Mutating a nanobody against a Stenotrophomonas fimbrial protein

The target was a Stenotrophomonas fimbrial protein, or possibly one domain of it: MKNRFIPHSLLALAFAGCSAMHVNASELKVSGSIHPSACELSVNGNEFTIPQQDLDKLPPDRSTELSTITLPGTVTCAFPARFGLQFADTATVDGGFDDIFHIYPSNDSSKSLGWYEVHLTNGQADAKSYPFARRKLDNNAMTLDNKVRSKDHDHVMVLAGGSTLSGARHATFDINITPSLKPRGEFDAVNEVDIVGQMVMELLYL

The binder was a nanobody (VHH) of 113 residues, which started as: EVQLVESGGGVVQPGGSLRLSCVASRIIVSDNPMAWYRQTPGNQRDWLATITPSGSTDYADSVKGRFTVSRDNAKNTVYLQMNSLRPEDTALYYCRDSLNDYWGQGTLVTVSS

Here is the predicted structure of the unmutated complex.
């Protein structure tokens, strides 16, 4: 197969409800390097949406943790491949690298309304269960952990043993998103604005 | 208007300990993810630790097991307890409100014999 994969895998997860009079706000992009074992990363199922919040019902003076939302994901390869996943926040909140993801009004990604944490669970590679680990790129050290850090370019998330040894042709996992909103008293005037969280997920060959 | 004021830096010998404090005004530390960073000259700020409103904590590999982030909500203060200090921990230490991207002025920690 002669293959020049130009695009990178970019998975945009939007928490916005479908204002679907236009092109869909969420876009699944797949990227990869030129490789004999081409893989496709897909988030399966419904788009993630945070239920429309009644802003008048949120506490004015404290943050509120919302229910966890689970999105299924898959990796499918033509041949067994070793791979990891990297995640990045798409918010434009200025600052250095950190470990949280931002929630923002759909009309202003620079204004954080809250944050979300991401955990990976139910990892399988070729129908066998494996734990998640964070693997450091420069020395291959691994720590068993299922928490995803925003903008952690030094590590990849792996299925320890499943996507790291002989590789896998098919992997499945759950992406668990736990959102939190800041106190209602700290919101700017917001009318009928979708609350959005968005991440980019890339597949890296090991 | 928002101020994060770090204190507790100083000179300490290798193997010693320090506790840094970050007093916040105009934000509530129990309602924001609060983080510690450090910076050496000519380098980017390195993330060290975060504490979230739920009390969940996370640490960079370089400090895990030696540093502990905590907070005192009544004093609106975040702490970084630094133990088993090494010369490579010498840096300017910053407190950050990660949600709103506010930074303190920093407090200098020097670890030398």
């Amino acid at each position: 197969m002669k293959n020049r994969f130009i695009p990178h895998s970019l998975l945009a997860l939007a928490f916005a409800g479908c204002s679907a009079m236009h092109v869909n706000a969420s876009e699944l992009k797949v990227s990869g390097s030129i490789h004999p074992s081409a893989c496709e990363l897909s988030v399966n199922g419904n788009e993630f949406t945070i239920p429309q919040q009644d802003l008048d019902k949120l506490p004015p003076d404290r943050s509120t943790e919302l229910s966890t939302i689970t999105l299924p994901g898959t990796v499918t390869c033509a041949f067994p491949a070793r791979f990891g996943l990297q995640f990045a926040d798409t918010a434009t909140v200025d600052g250095g690298f950190d470990d949280i993801f931002h929630i923002y009004p759909s009309n202003d990604s620079s204004k954080s309304l809250g944050w979300y944490e991401v955990h990976l669970t139910n990892g399988q590679a070729d129908a066998k269960s494996y734990p998640f680990a964070r693997r450091k790129l420069d020395n291959n050290a691994m720590t068993l952990d299922n928490k995803v850090r925003s903008k952690d370019h030094d590590h990849v998330m792996v299925l320890a043993g499943g996507s790291t040894l002989s590789g896998a042709r098919h992997a499945t996992f759950d992406i668990n998103i736990t959102p939190s909103l800041k106190p209602r008293g700290e919101f700017d005037a917001v009318n009928e604005v979708d609350i959005v969280g968005q991440m980019v997920m890339e597949l890296l060959y090991l | 208007e928002v101020q994060l004021v770090e204190s507790g830096g100083g000179v300490v010998q290798p193997g010693g300990s320090l506790r840094l404090s970050c007093v916040a005004s105009r934000i509530i530390v129990s309602d924001n993810p609060m983080a510690w960073y450090r910076q050496t000259p000519g380098n980017q700020r390195d993330w060290l630790a975060t504490i979230t409103p739920s009390g969940s904590t996370d640490y960079a590999d370089s400090v895990k097991g030696r540093f502990t982030v905590s907070r005192d909500n009544a004093k609106n203060t975040v702490y970084l307890q630094m133990n088993s200090l090494r010369p490579e921990d010498t840096a300017l230490y910053y407190c950050r409100d990660s949600l709103n991207d506010y930074w303190g002025q920093g407090t200098l920690v020097t670890v030398s014999s």

The site consisted mostly of loops and strands. It offered an acidic loop containing Asp94, Asp98 and Asp99, a hydrophobic patch at Ile100 and Trp115, and a basic pair, Lys147 and Arg149. The nanobody met it with all three CDR loops and part of its framework. Residues are numbered sequentially along each chain, not by an antibody scheme.

All structures and binding outcomes here were computed, and none was checked by experiment. Each step mutated the best design so far, called the parent sequence.

Step 1. P33Y and T52Y put tyrosines in CDR1 and CDR2. Binder Pro33 had rested on the target's Ile100 and Trp115, while Thr52 had only grazed its Glu117. According to the structural model, the pair greatly decreased binding, and the parent sequence stayed. The variant could not be placed reliably on the target. A large ring may not have fitted where the compact proline sat, but the two mutations were not separated.

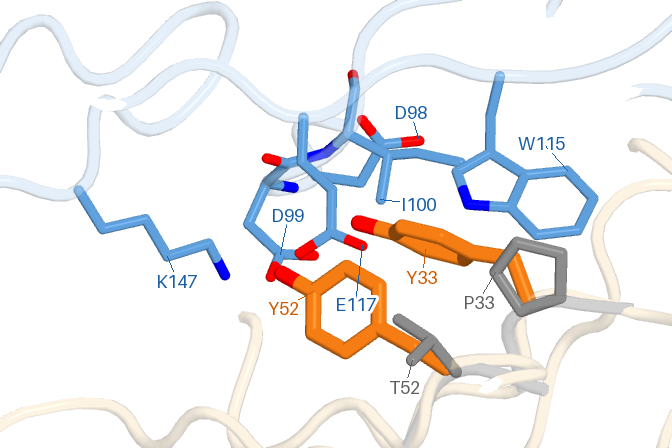
P33Y and T52Y, laid onto the parent's pose near target Ile100, Trp115 and Glu117, with old side chains gray, new ones orange and target residues blue. Dashes in these pictures mark polar contacts in a single prediction; the text counts only contacts that most of the models share.

Step 2. S54Y in CDR2 was paired with R96G in CDR3. Ser54 had brushed the target's Glu65, whereas Arg96 had formed a salt bridge with its Asp98, hydrogen-bonded to the Asp94 backbone and lain against Gly95. The predicted interaction suffered badly, and both mutations were dropped. Tyr54 packed and hydrogen-bonded along target Ser63 to Glu65 and reached Trp115, but Gly96 only skimmed Phe97. Losing a positive charge beside the acidic loop may have outweighed the tyrosine's new contacts.

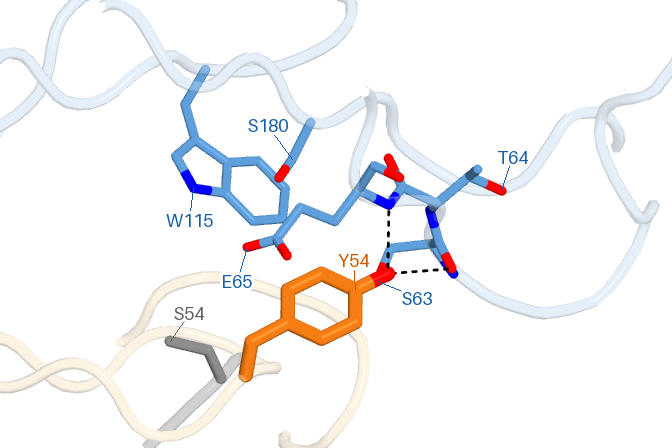
S54Y beside target Ser63, Thr64, Glu65 and Trp115.

Step 3. L99A shortened a CDR3 leucine that had nestled against the target's Ser112, Gly114, Trp115 and Lys182. It was expected to weaken binding sharply and was not kept. Ala99 still touched Trp115 and made backbone hydrogen bonds to Ser112 and Lys182, while binder Asp31 lost its bond to target Ser63. A methyl group probably could not fill the space that leucine had occupied.

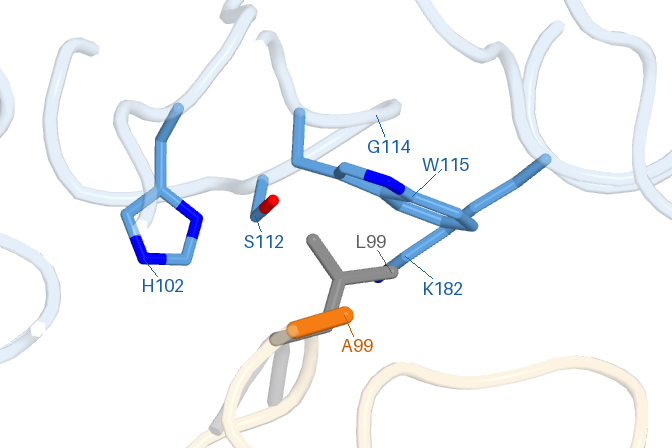
L99A among target Ser112, Gly114, Trp115 and Lys182.

Step 4. D58V removed a CDR2 charge that had formed salt bridges with the target's Lys147 and Arg149, although it also lay near the like-charged Asp99. For predicted binding, the mutation was very harmful, so the parent sequence stood. Val58 packed against Asp99, but both bridges vanished, as did the one from binder Arg96 to target Asp98. The attraction to the basic pair was apparently worth more than relief from the repulsion.

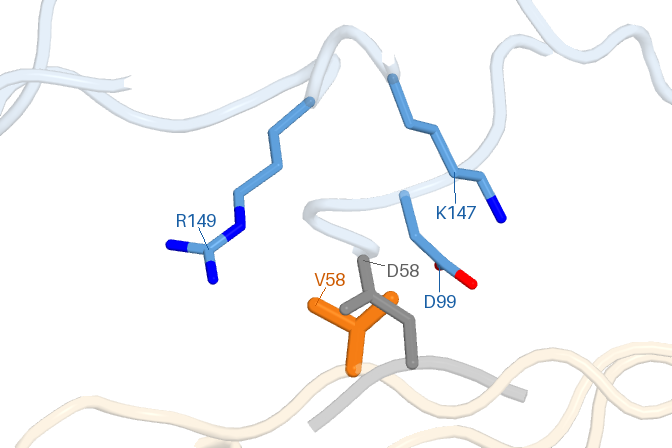
D58V with target Asp99, Lys147 and Arg149.

Step 5. T50H and R96V changed CDR2 and CDR3. Thr50 had touched and hydrogen-bonded to the target's Asp99, and Arg96 had held its Asp94, Gly95 and Asp98. According to the structural model, binding decreased steeply, and the pair was discarded. His50 reproduced the threonine's contacts, but Val96 found no lasting partner. Binder Lys64 also came near target Arg134, a like charge. As in step 2, the missing arginine was the likelier cause, though it was not tested alone.

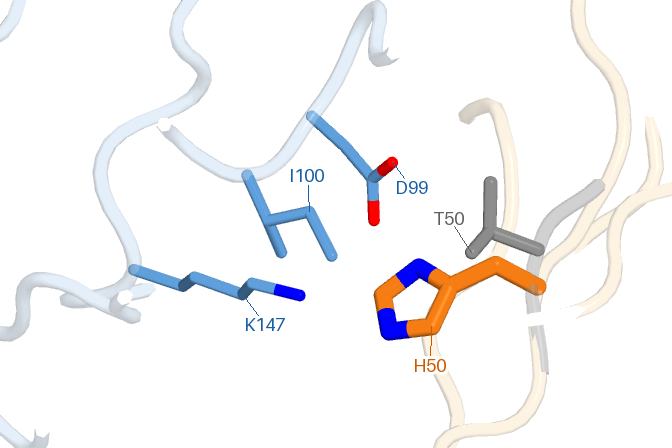
T50H near target Asp99, Ile100 and Lys147.

Step 6. P53H replaced a CDR2 proline that had lain against the target's Trp115. The modelled interaction suffered severely, and the proline stayed. No dependable binding position emerged, so there were no new contacts to read. Proline both restricts the backbone and offers a small nonpolar ring to tryptophan, and histidine may have failed in either role.

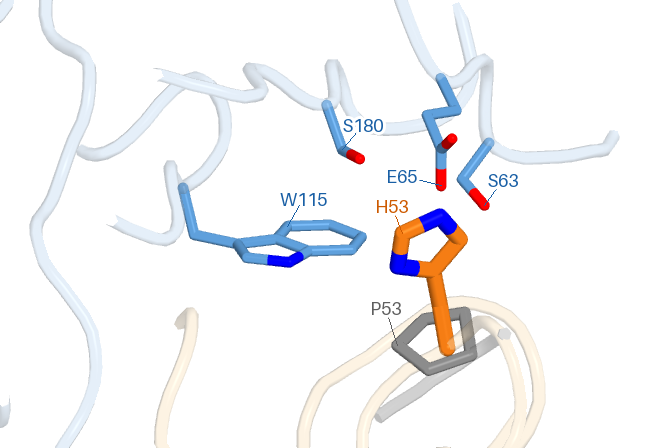
P53H, laid onto the parent's pose near target Ser63, Glu65 and Trp115.

Step 7. D31G removed a CDR1 side chain. Asp31 had touched the target's Arg62 and Pro183 and hydrogen-bonded to its Ser63 backbone. The mutation was expected to improve binding, and this variant became the parent sequence. Gly31 itself made only glancing contacts, but binder Ile27 now leaned on target Glu186, while Ile28 packed against Asp61 and bonded to Glu186 through its backbone. Added flexibility, or the loss of a negative charge, may have let CDR1 settle against these acidic residues.

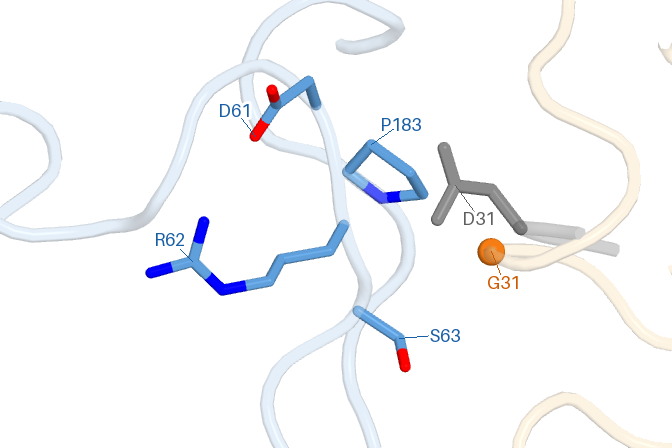
D31G near target Asp61, Arg62, Ser63 and Pro183.

Step 8. D58E lengthened by one carbon the binder aspartate that bridged the target's Lys147 and Arg149. For predicted binding, this was harmful, and it was not adopted. Glu58 kept both salt bridges and was no longer close to target Asp99, but it approached another acid, Asp145. Charge alone was evidently insufficient, and the shorter side chain probably placed it better.

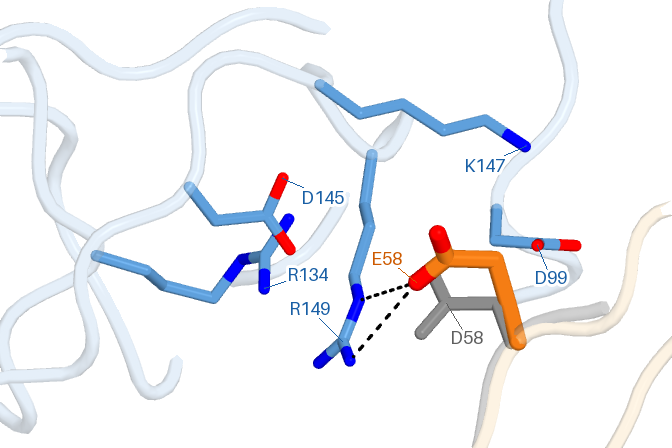
D58E among target Asp99, Asp145, Lys147 and Arg149.

Step 9. Y59Q in CDR2 came with L99K in CDR3. Tyr59 had made a backbone hydrogen bond to the target's Arg149, and Leu99 had packed against its Gly114, Trp115 and Lys182. According to the structural model, the pair greatly decreased binding, and neither was retained. The modelling gave no trustworthy complex. A lysine would have brought positive charge into a largely nonpolar contact beside Lys182, a plausible cause, although Y59Q could have contributed.

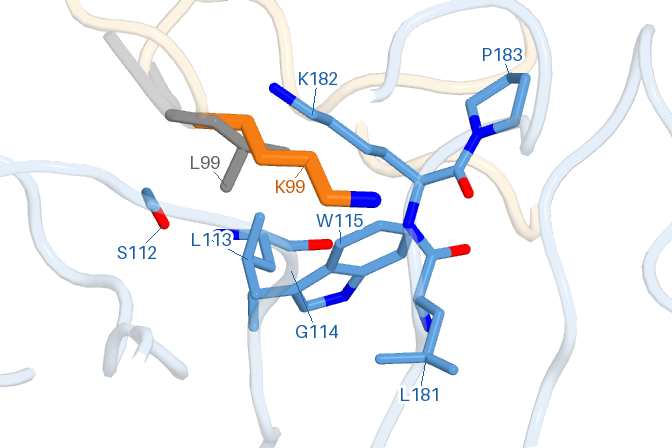
L99K, laid onto the parent's pose near target Gly114, Trp115 and Lys182.

Step 10. Y59W enlarged the aromatic ring of the binder residue whose backbone bonded to the target's Arg149. The predicted interaction was essentially unaffected, and the parent sequence remained. Trp59 made the same bond. Because the contact ran through the main chain, exchanging one ring for another probably mattered little.

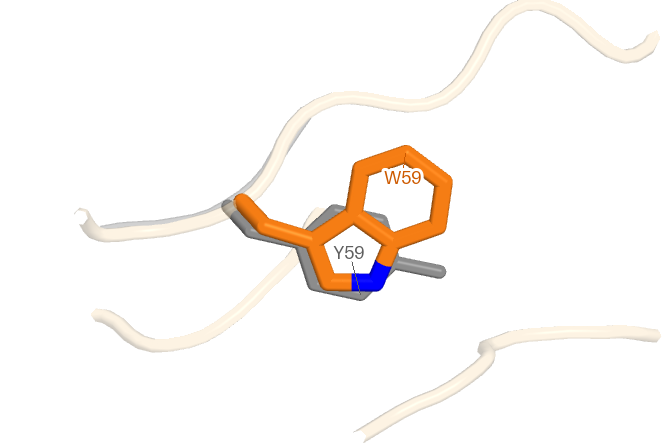
Y59W, with no target residue close enough to be drawn.

Step 11. P53L and S54R altered neighbors in CDR2. Pro53 had been sitting against the target's Ser63 and Trp115, while Ser54 had no consistent contact. The pair was expected to weaken binding drastically and was set aside. The variant's placement was again uncertain. Together with step 6, this suggested that losing the proline was costly even with a nonpolar replacement, though the arginine's share was unknown.

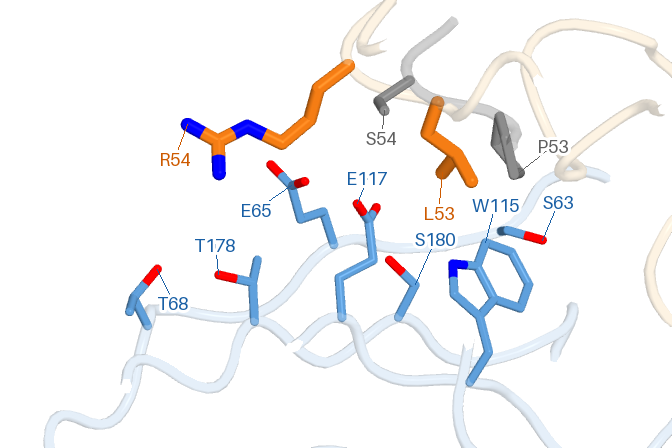
P53L and S54R near target Ser63, Glu65, Trp115 and Glu117.

Step 12. R96N and N100Y both lay in CDR3. Arg96 had engaged the target's Asp94, Gly95 and Asp98, and Asn100 had lightly touched its Ser112 and Lys182. For predicted binding, the combination was very harmful, and it was dropped. Asn96 had no stable contact, and Tyr100 merely brushed Ser112. Binder Tyr37, Pro53 and Leu99 also lost packing against target Phe97, Ser63 and Gly114, respectively. A short, neutral side chain seemingly could not do arginine's job, though the tyrosine may also have disturbed the fit.

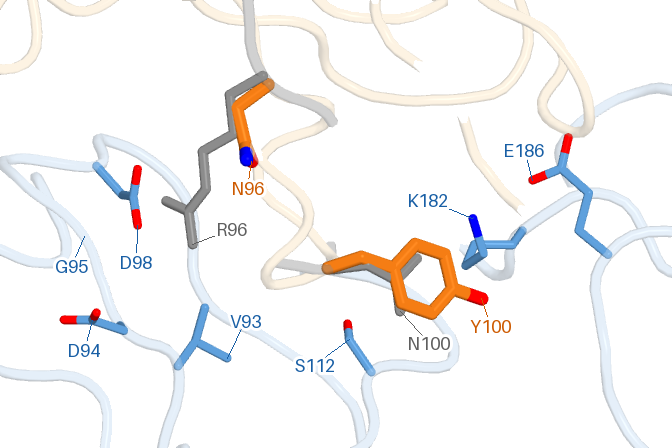
R96N and N100Y near target Asp94, Gly95, Asp98, Ser112 and Lys182.

Step 13. P53T put a small polar residue in place of the binder proline that touched the target's Ser63 and Trp115. According to the structural model, binding decreased greatly, so Pro53 was retained. Thr53 still packed on Trp115 and hydrogen-bonded to Ser63, and binder Asn100 gained a bond to target Glu186. These contacts did not explain the loss. Given the histidine and leucine variants, proline's hold on the loop's shape was a reasonable inference.

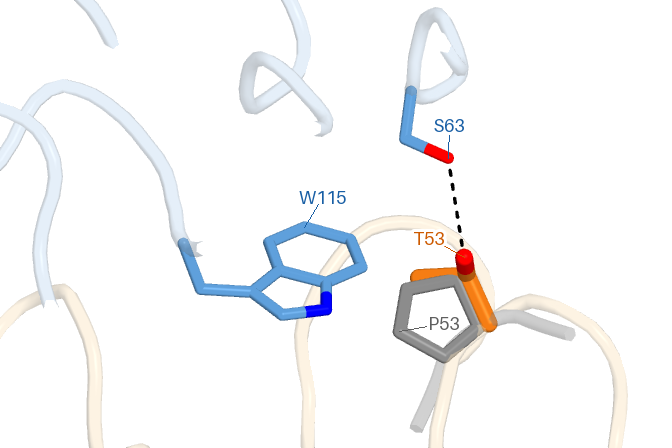
P53T beside target Ser63 and Trp115.

Step 14. D58Q and D101Y removed two binder acids. Asp58 had bridged the target's Lys147 and Arg149, while Asp101 in CDR3 had only just reached its Val93 and Asp94. The modelled interaction suffered, and the parent sequence was unchanged. Gln58 touched Asp99 and Lys147 without salt bridges. Tyr101 packed against Val93 and bonded to the backbones of Ser110 and Ser112, but binder Tyr37 lost its packing on Phe97. The lost bridges may have outweighed the gains, consistent with step 4.

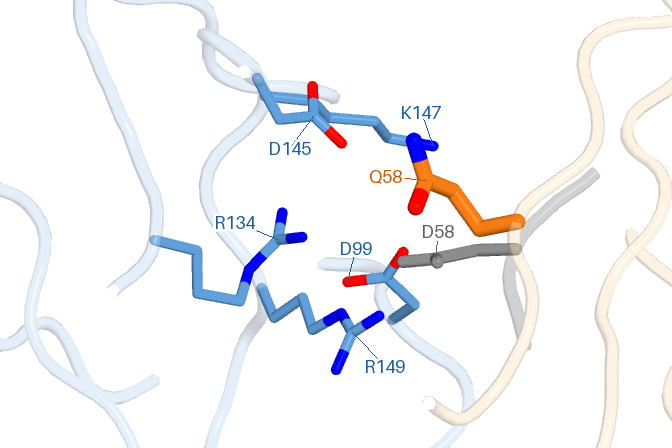
D58Q with target Asp99, Lys147 and Arg149.

Step 15. I28T and P33I changed CDR1. Ile28 had packed against the target's Asp61 and made a backbone bond to its Glu186, and Pro33 had rested on Ile100 and Trp115. The pair was expected to weaken binding greatly and was not carried forward. Thr28 traded its predecessor's contacts for a bond to the Asp61 backbone, while Ile33 kept the proline's partners. Farther away, binder Asp58 lost its bridge to Lys147 and Tyr37 its packing on Phe97. Either mutation might have reshaped CDR1 and shifted the nanobody.

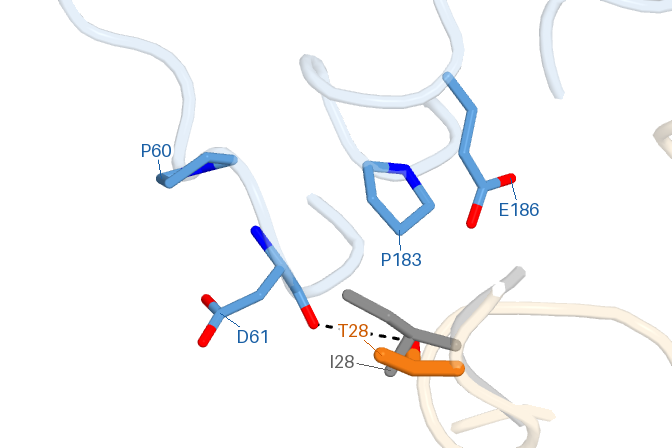
I28T near target Pro60, Asp61, Pro183 and Glu186.

Step 16. N32I in CDR1 was combined with T52Y in CDR2. Asn32 had hydrogen-bonded to the target's Glu186, and Thr52 had scarcely reached its Glu117. For predicted binding, the pair was beneficial, and both entered the parent sequence. Ile32 made only light contacts, but Tyr52 spread over Ile100, Trp115 and Glu117. Binder Tyr37 moved its packing from Phe97 to Asp99 and hydrogen-bonded there, and Arg96 bonded to the Phe97 backbone. Binder Asp58 lost its Lys147 bridge but also its closeness to Asp99. Covering the hydrophobic patch plausibly helped, though neither mutation was isolated. The result also made P33Y the stronger suspect in step 1.

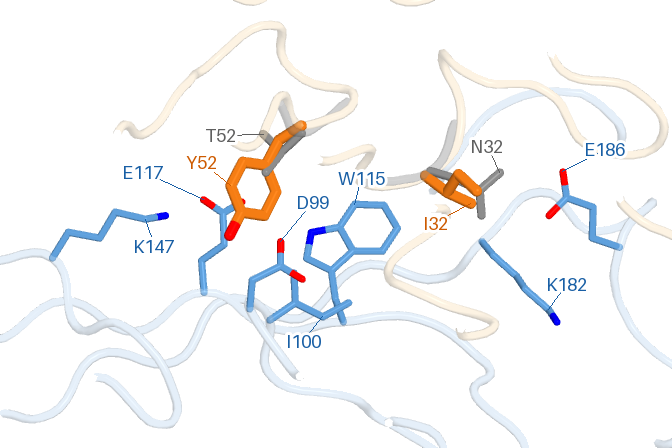
N32I and T52Y near target Ile100, Trp115, Glu117, Lys182 and Glu186.

Step 17. D101N neutralized a CDR3 aspartate that lay against the target's Asp94. According to the structural model, this left binding about the same, and it was not adopted. Asn101 kept that contact and added a hydrogen bond to the Val93 backbone. The charge at this position apparently counted for little.

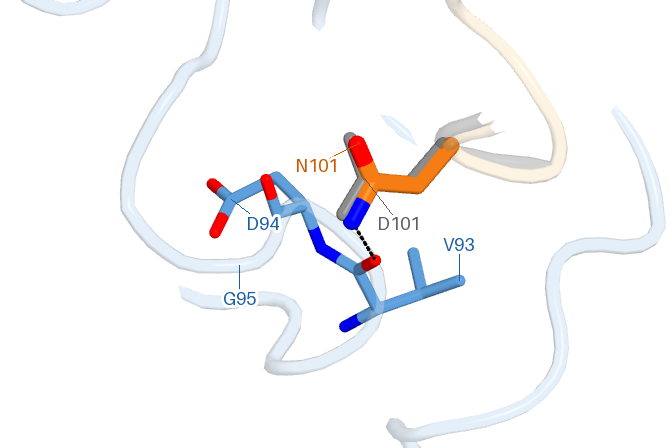
D101N beside target Val93, Asp94 and Gly95.

Step 18. T50H and Y52L both changed CDR2. Thr50 had hydrogen-bonded to the target's Asp99, and Tyr52 had covered its Ile100, Trp115 and Glu117. The predicted interaction was largely unaffected, and the parent sequence stayed. His50 bonded to Lys147 and to both the side chain and backbone of Asp99, whereas Leu52 touched only Glu117. Binder Tyr37 shifted its packing back to Phe97. Extra hydrogen bonds may have offset the lost packing, and the tolerance of histidine here pointed further toward R96V as the trouble in step 5.

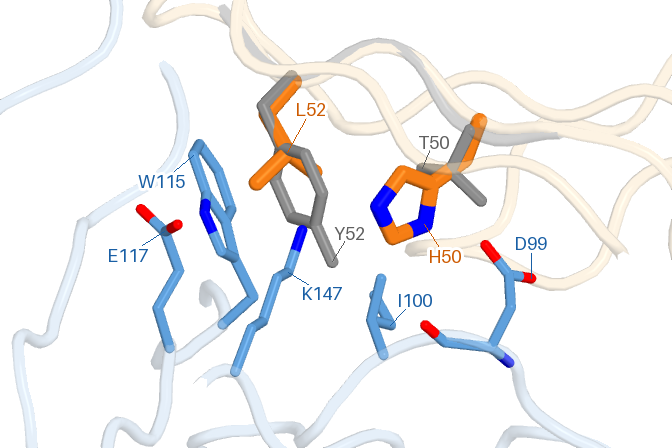
T50H and Y52L with target Asp99, Ile100, Trp115, Glu117 and Lys147.

The best design came from step 16 and carried D31G, N32I and T52Y. It was predicted to bind far better than the starting nanobody, with a confidently modelled interface: EVQLVESGGGVVQPGGSLRLSCVASRIIVSGIPMAWYRQTPGNQRDWLATIYPSGSTDYADSVKGRFTVSRDNAKNTVYLQMNSLRPEDTALYYCRDSLNDYWGQGTLVTVSS

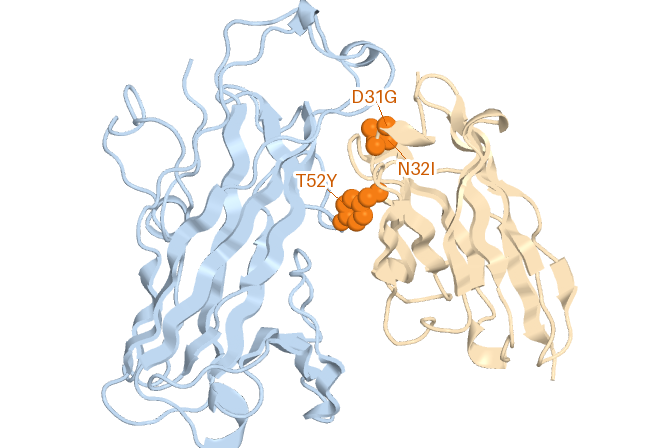
The whole final complex, with the target pale blue, the binder pale orange and side chains that differ from the start as orange spheres.

The predictions favored nonpolar cover for the target's Trp115 and its surroundings, supplied by binder Pro33, Tyr52, Pro53 and Leu99. Position 53 appeared to need proline, and position 99 a bulky hydrophobic side chain rather than a small or charged one. Pro33 also looked worth keeping, although it was only changed in pairs, while the tyrosine at 52 could give way to leucine when His50 accompanied it.

The target's charged regions favored well-placed opposite charges. In the final model, binder Arg96 formed its salt bridge with target Asp99 and bonded to the Asp94 and Phe97 backbones, while Tyr37, Thr50 and Ser98 also hydrogen-bonded to Asp99. Binder Arg45 and Trp103 packed against Phe97. Every variant lacking Arg96 fared far worse, though each carried a second mutation. Facing target Lys147 and Arg149, aspartate at binder position 58 was preferred to a longer acid or a neutral residue.

In CDR1, the predictions favored glycine over aspartate at 31, with Ile28 reaching target Asp61 and Glu186. Positions 59 and 101 tolerated conservative substitutions without gain. The changes to avoid were those that removed the prolines, Leu99, Arg96 or Asp58, even when the variant made new hydrogen bonds.